Target, a RidA family protein from Alphaproteobacteria: MRRALALTLSAAATLCPLGAAAGAQTRGPDTVLMSDNPGVRAVQDKWGFSDAVIAGDTLYLSGVVAGTRPGEEGFEPAYERVYAQIADTLKRAGAGWDDVVDMTSFHTDVEGQIEALAAVHKRHARAPYPAWTAIGVSKLLGGGITEIKIIARRPAAAAR

Starting minibinder: MTALEEYEAILEAGTAEVLEQIEALFRRYPDLSDEDLEALDRFNASQPKGKFSARQLYREAKAQ

Predicted starting complex, target first:
Amino acid sequence: MRRALALTLSAAATLCPLGAAAGAQTRGPDTVLMSDNPGVRAVQDKWGFSDAVIAGDTLYLSGVVAGTRPGEEGFEPAYERVYAQIADTLKRAGAGWDDVVDMTSFHTDVEGQIEALAAVHKRHARAPYPAWTAIGVSKLLGGGITEIKIIARRPAAAAR
Amino acid sequence: MTALEEYEAILEAGTAEVLEQIEALFRRYPDLSDEDLEALDRFNASQPKGKFSARQLYREAKAQ
Repeated sequence: MRRALALTLSAAATLCPLGAAAGAQTRGPDTVLMSDNPGVRAVQDKWGFSDAVIAGDTLYLSGVVAGTRPGEEGFEPAYERVYAQIADTLKRAGAGWDDVVDMTSFHTDVEGQIEALAAVHKRHARAPYPAWTAIGVSKLLGGGITEIKIIARRPAAAAR
Repeated sequence: MTALEEYEAILEAGTAEVLEQIEALFRRYPDLSDEDLEALDRFNASQPKGKFSARQLYREAKAQ
């Protein structure tokens, strides 16, 4: 009898219609950052990826690919565009470059590229520095020179 | 106008129809070389949407 009464009250008080039980989803509208750019969103929807996922106090950003443009000198312009894109994604989650804890950079030519990346990096990430792994790869999807993977923490004030 | 120039314009406009526009482009240019596709992919990587391959989209368009 108590179970039947609880089921009746539970049907009226069940949090599934209110969305609270849906908060059990690891990935949902409040924890996944899809792009605000319509063209980028179409690409994300086609291949099934996001800009970032918020998992508790930790941010997982998708890798961001750097590519050069004709007429540019060196690699710094490509890296500045990527750092600006990463900063924008971090800001949407209430974070910034000072909240980055781990960076992995995947390079088509790590020895030829690392000085330019480090120069740009130090203009955006202040001491004390995040953990950083830089490795060479044979190819990046779509012909990029470097892809940067970021893990960050959300500041307590931004966790709301 | 070249395939690269049209591709660049599509990506720079960045509309929700970007993938349909690229598919239509590849139907208009059915004989792109590997060098052409590499140039398109290099442009992709310089843009915010860079996590797809023009070569893959070209193959998809040719498979229809």

All structures and binding effects described here are computed predictions, not measurements.

## Trial 1: R42->K

R42, in the binder's third helix, hydrogen-bonds to the target's T68. The edit R42->K is predicted to be tolerated, with no real change. Lysine keeps the positive charge but only grazes target T68 and G142, while binder K49 gains a backbone hydrogen bond with target Q85. The arginine's bond appears dispensable. The starting sequence remains the working design.

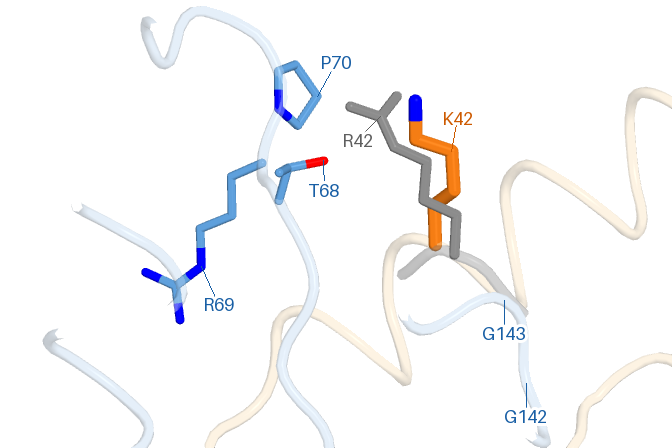
R42->K near target T68 and G142, with the old side chain gray, the new one orange and target residues blue. Throughout, dashed lines are the polar contacts of just the one model drawn; the text goes by what most predictions agree on, which may be fewer bonds.

## Trial 2: L19->W

In the binder's second helix, L19 rests against A42, V43 and K46 of a target helix. L19->W comes out far behind in the prediction and is dropped. Tryptophan keeps those contacts, reaches target W47 and hydrogen-bonds to the backbone of A42. However, binder E60 loses its salt bridge to K46, and binder R42 its bond to T68. The large ring probably displaces the surrounding interface.

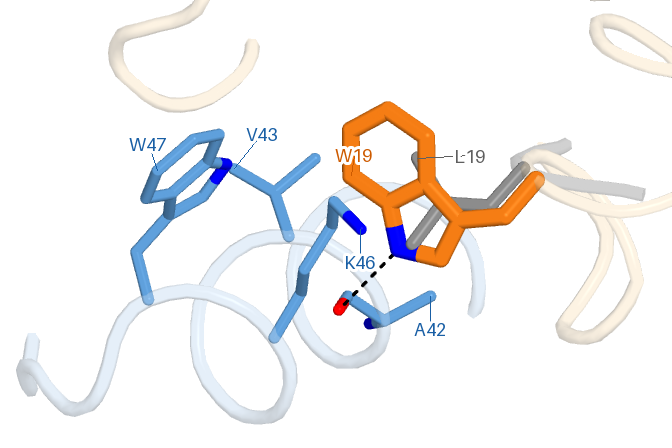
L19->W beside target A42, V43, K46 and W47.

## Trial 3: Q56->I

Q56, in the binder's fourth helix, has no lasting contact with the target. Q56->I is predicted to be advantageous and joins the working design. Isoleucine packs against target W47, which binder F52 no longer does, and binder P48 settles onto target R81, V82 and Q85. A nonpolar side chain plausibly suits the tryptophan ring better than an amide, though the shift at P48 may also contribute.

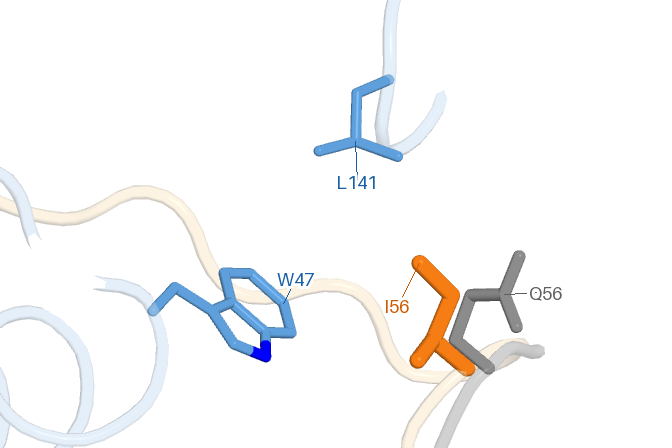
Q56->I with target W47 and L141.

## Trial 4: A16->P

The binder's loop residue A16 just brushes target P38, G39 and A42. With A16->P, the design falls behind in the prediction, so alanine stays. Proline packs against P38, but contacts shift elsewhere: binder P48 leaves target V82, binder F52 trades V40 for W47, and binder K49 picks up V40 and Q85. This rearrangement may cost more than the new contact supplies.

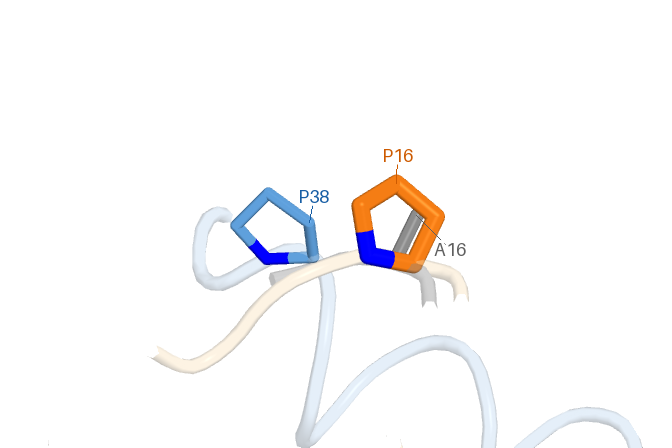
A16->P next to target P38.

## Trial 5: S46->P

S46, in the binder's third helix, lies against target R69 and makes a backbone hydrogen bond with it. The prediction finds S46->P damaging, and it is set aside. Proline preserves both interactions and adds packing on target G67, while binder N44 and A45 engage G142. Yet binder R42 loses T68, and binder P48 loses R81 and V82. Proline's rigid ring may distort the helix and reposition the following loop.

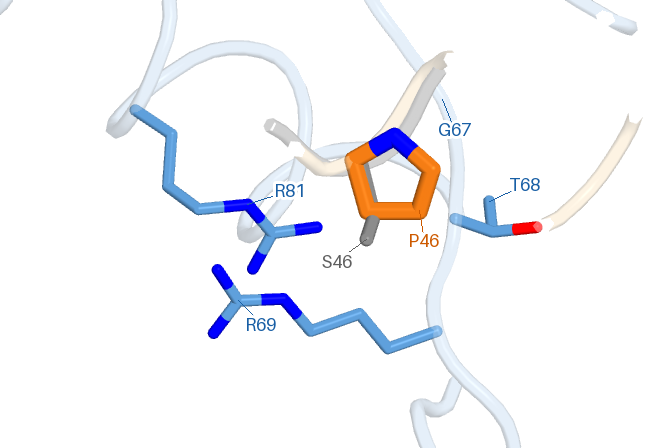
S46->P among target G67, T68, R69 and R81.

## Trial 6: P48->D, K49->Y, F52->I

These edits share the loop after the binder's third helix. P48 packs on target R81, V82 and Q85, K49 skims N37, V40 and Q85, and F52 sits on V40 and V43. Together, P48->D, K49->Y and F52->I come out ahead in the prediction, and all enter the working design.

D48 makes little contact, but Y49 lies across target G39, V40 and V43, and I52 covers V43 and W47. Binder K51 gains packing on target V65, while R42 loses its bond to T68. Better coverage of the helix's nonpolar face is a likely explanation, although no edit can be credited alone.

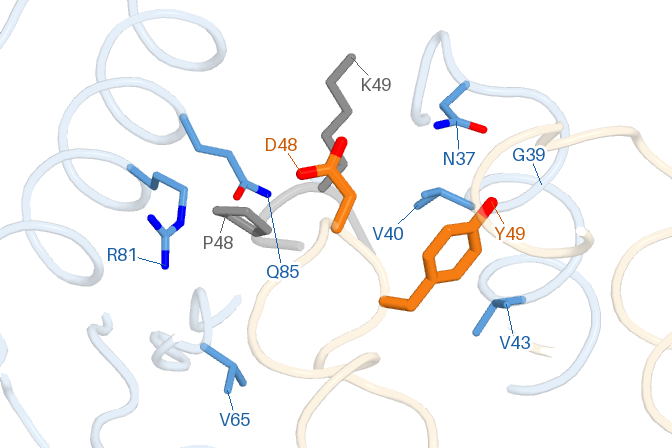
P48->D and K49->Y around target G39, V40, V43, R81 and Q85.

## Trial 7: G50->L

G50, in the same binder loop, has only slight contact with target V65 and L141. G50->L is predicted to be damaging and is not kept. Leucine reaches target V64, but its binder neighbor K51 stops packing on G63. Glycine allows backbone angles that other residues disfavor, and the loop may need that freedom.

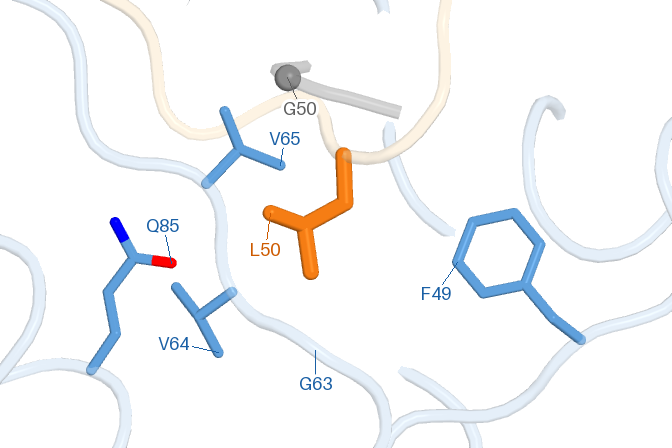
G50->L near target G63, V64 and V65.

## Trial 8: S46->Y, I52->F, S53->A

Binder S46 contacts target R69, I52 packs on V43 and W47, and S53 leans on L141. The combination of S46->Y, I52->F and S53->A comes out level in the prediction, leaving the working design unchanged. Tyrosine spreads over target G67, T68, R69 and P70 without the backbone hydrogen bond, while F52 and A53 keep their predecessors' partners. Binder R42 regains T68 and L57 packs on W47, but K51 loses packing on G63 and V65. Gains and losses may cancel.

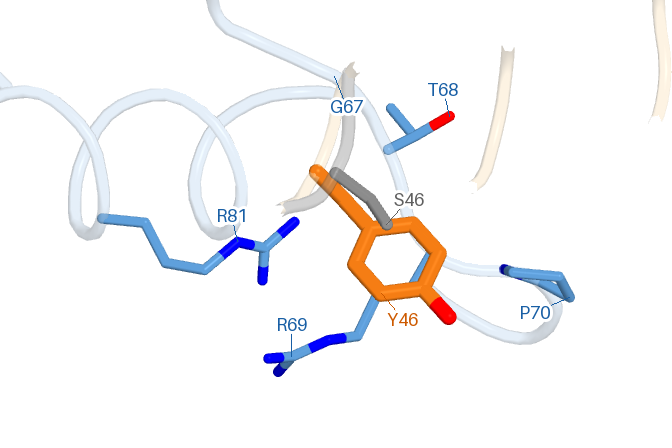
S46->Y alongside target G67, T68, R69 and P70.

## Trial 9: A16->P

Binder A16 still only brushes target P38, G39 and A42, and A16->P now meets the revised working design. This time it is predicted to be tolerated, with no gain, and is not adopted. Proline again packs against P38, but nothing shifts elsewhere. The residues that moved in trial 4 have since been replaced, which suggests that this edit's cost depends on the rest of the binder.

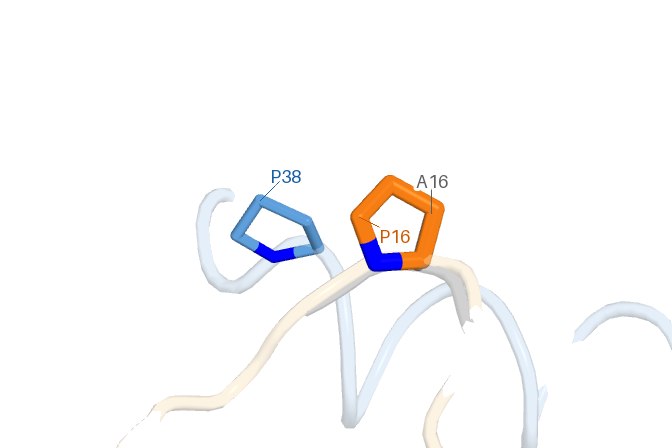
A16->P beside target P38.

## Trial 10: T15->H, D48->V, S53->L

All these edits are in binder loops: T15 grazes target P38 and G39, D48 grazes V40 and Q85, and S53 packs on L141. T15->H, D48->V and S53->L together are predicted to be severely damaging and are discarded. The variant has no reliably predicted placement on the target, so its contacts cannot explain the result. Added bulk or the loss of polar loop residues could be responsible.

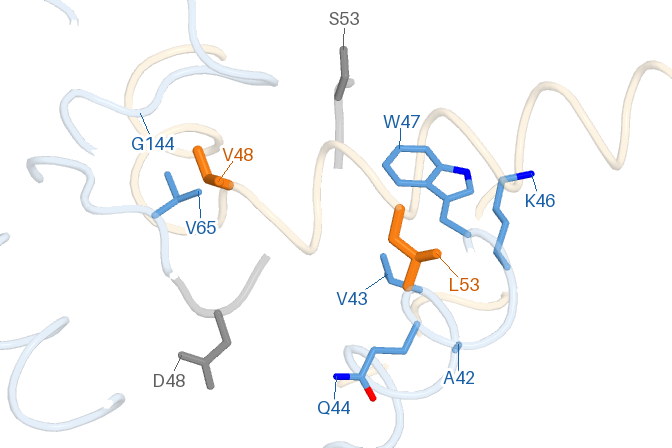
D48->V and S53->L laid onto the working design's pose, near target V43, K46, W47, V65 and G144.

## Trial 11: G14->A, V18->A, S46->Y

Binder G14, in a loop, makes a backbone-to-backbone hydrogen bond with target G39. V18, in the second helix, packs on that same glycine, and S46 contacts R69. The prediction puts G14->A, V18->A and S46->Y far behind, and none is kept.

A14 retains the hydrogen bond, but A18 hardly reaches G39, and Y46 packs on target R69 and P70 without serine's backbone bond. Binder D41 loses packing on G142, A45 its bond to G67, and K51 its packing on G63. Since Y46 was tolerated in trial 8's combination, suspicion falls on the alanines, but neither is tested alone.

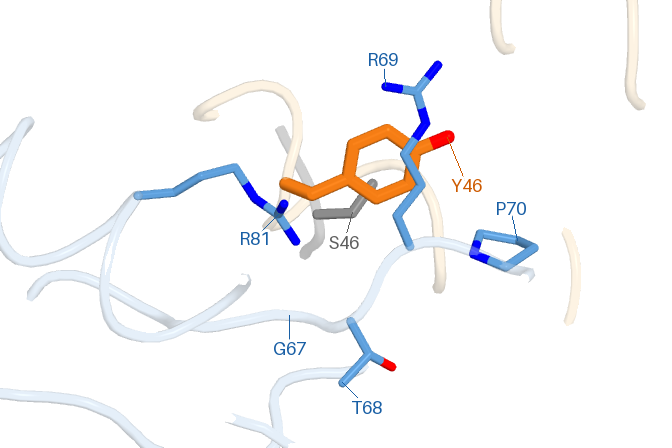
S46->Y with target G67, T68, R69 and P70.

## Trial 12: T15->I, Q47->Y, K51->L

In the binder's loops, T15 lightly touches target P38 and G39, and Q47 lightly touches R69. K51 packs on target F49, G63 and V65, hydrogen-bonds to the G63 backbone and forms a salt bridge with E147. T15->I, Q47->Y and K51->L leave the design far behind in the prediction and are dropped.

I15 and Y47 remain peripheral, and L51 keeps only F49. The binder's third helix also shifts, exchanging contacts with target G67 and G142 for V65, P70 and G143. Leucine can mimic lysine's hydrocarbon stem but not its charged tip, making K51->L the likeliest cause, though it is not isolated.

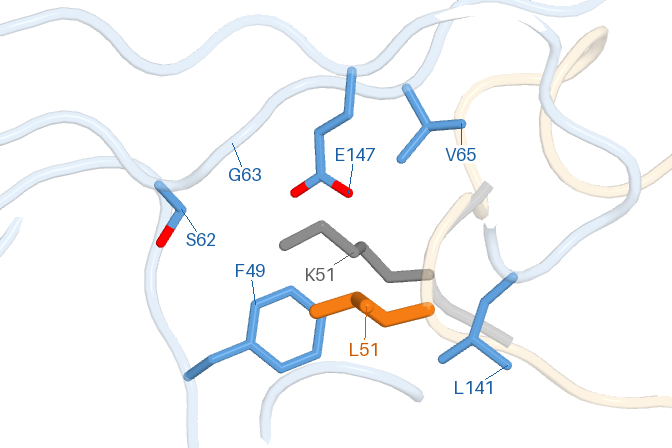
K51->L among target F49, G63, V65 and E147.

## Trial 13: S46->G, Y49->H, I56->N

Binder S46 contacts target R69, and Y49 covers G39, V40 and V43. I56 by now only grazes L141. Heavy damage is predicted for S46->G, Y49->H and I56->N, so the working design stands. Glycine keeps the backbone bond to R69 but not the packing, histidine covers only V40, and asparagine remains marginal. Binder K51 also loses packing on G63 and V65. Thinner nonpolar coverage and a less stable helix are both plausible causes.

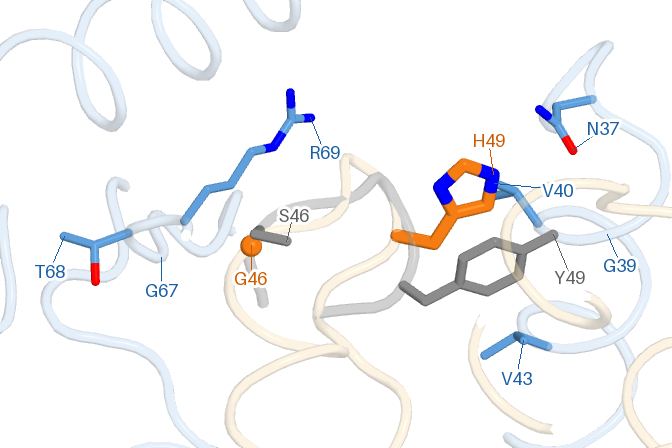
S46->G and Y49->H with target G39, V40, V43 and R69.

## Trial 14: G14->Y

Binder G14 meets target G39 backbone to backbone, through a hydrogen bond. G14->Y comes out far behind in the prediction and is not carried forward. No dependable bound arrangement emerges, so there are no new contacts to read. With the backbones this close, an aromatic ring probably has no room.

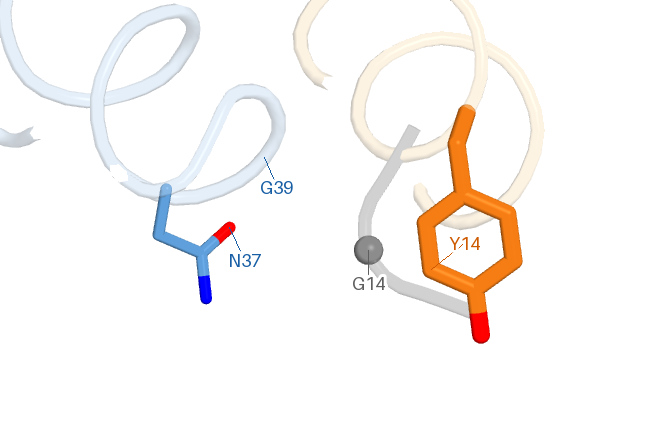
G14->Y laid onto the working design's pose, beside target N37 and G39.

## Trial 15: L57->F

L57, in the binder's fourth helix, makes only glancing contact with target K46. L57->F is predicted to be tolerated but brings no advantage, so leucine stays. Phenylalanine packs against target K46 and W47, and binder R42 recovers its bond to T68. The site appears to have room for the ring, but the contacts do not explain why it adds nothing.

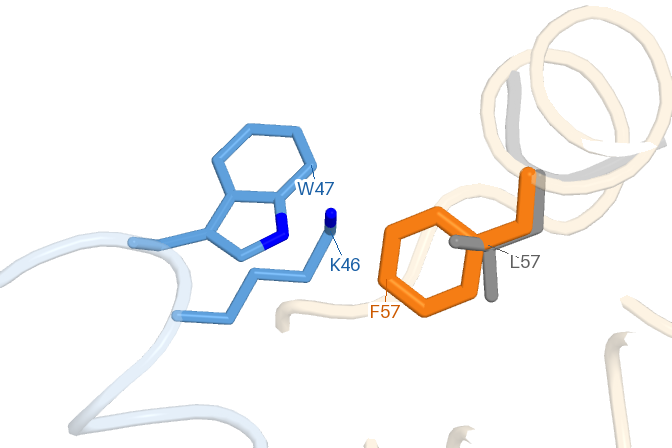
L57->F against target K46 and W47.

## Trial 16: G14->S

Binder G14 offers target G39 a backbone hydrogen bond and has no side chain. G14->S comes out ahead in the prediction and joins the working design. Serine keeps that bond and adds another to target N37. Binder Y49 gains a hydrogen bond to the V40 backbone and L57 packs on W47, although K51 loses packing on G63 and V65. Serine seems small enough to fit where tyrosine did not, while offering a hydroxyl that glycine and alanine lack.

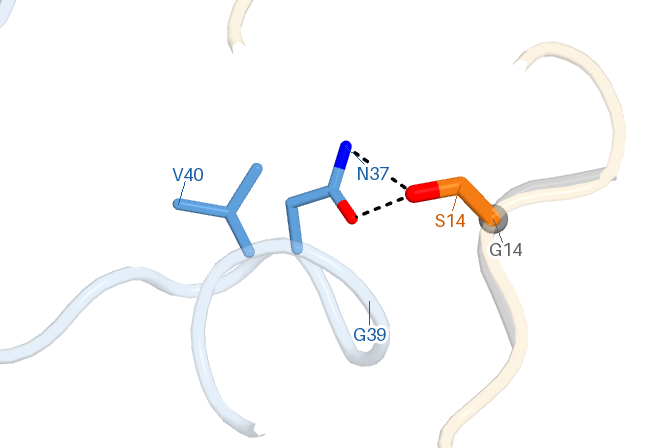
G14->S beside target N37, G39 and V40.

## The final design

The best design overall carries G14->S, P48->D, K49->Y, F52->I and Q56->I. It comes out far ahead of the start in the prediction, with a confidently modelled interface.

Final sequence: MTALEEYEAILEASTAEVLEQIEALFRRYPDLSDEDLEALDRFNASQDYGKISARILYREAKAQ

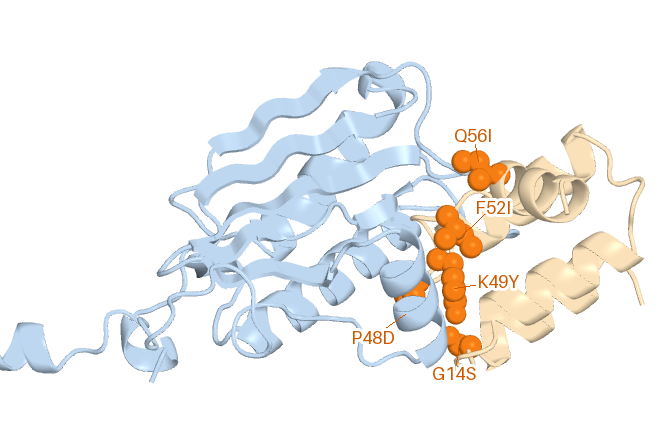
The final complex, with the target pale blue, the binder pale orange and side chains that differ from the start as orange spheres.

## What this target wants

The predictions favor well-fitted nonpolar coverage of the target helix bearing G39, V40, V43, K46 and W47. Binder V18, L19, Y49, I52 and L57 supply it, with an aromatic ring at 49 and medium-sized aliphatic side chains elsewhere. Phenylalanine is also tolerated at 57, and at 52 in one combination. Isoleucine is favored over glutamine at 56, though its direct contact does not persist.

Around that patch, the predictions favor a small hydrogen-bonding residue at binder position 14 for target N37 and G39, and lysine at 51 to reach G63 and E147. Binder E60 pairs with target K46, A45 and S46 make backbone bonds to G67 and R69, and D41 and S53 rest on G142 and L141. Binder R55 sits near the like-charged target K139, a possible liability that remains untested.

The predictions disfavor large rings at binder positions 14 and 19, proline at 46 and leucine in place of G50. Combinations that shrink V18 or Y49, or remove K51's charge, also fare poorly, with individual blame uncertain. Extra contact at an edited residue is not enough, since it often comes with losses elsewhere in the modelled interface.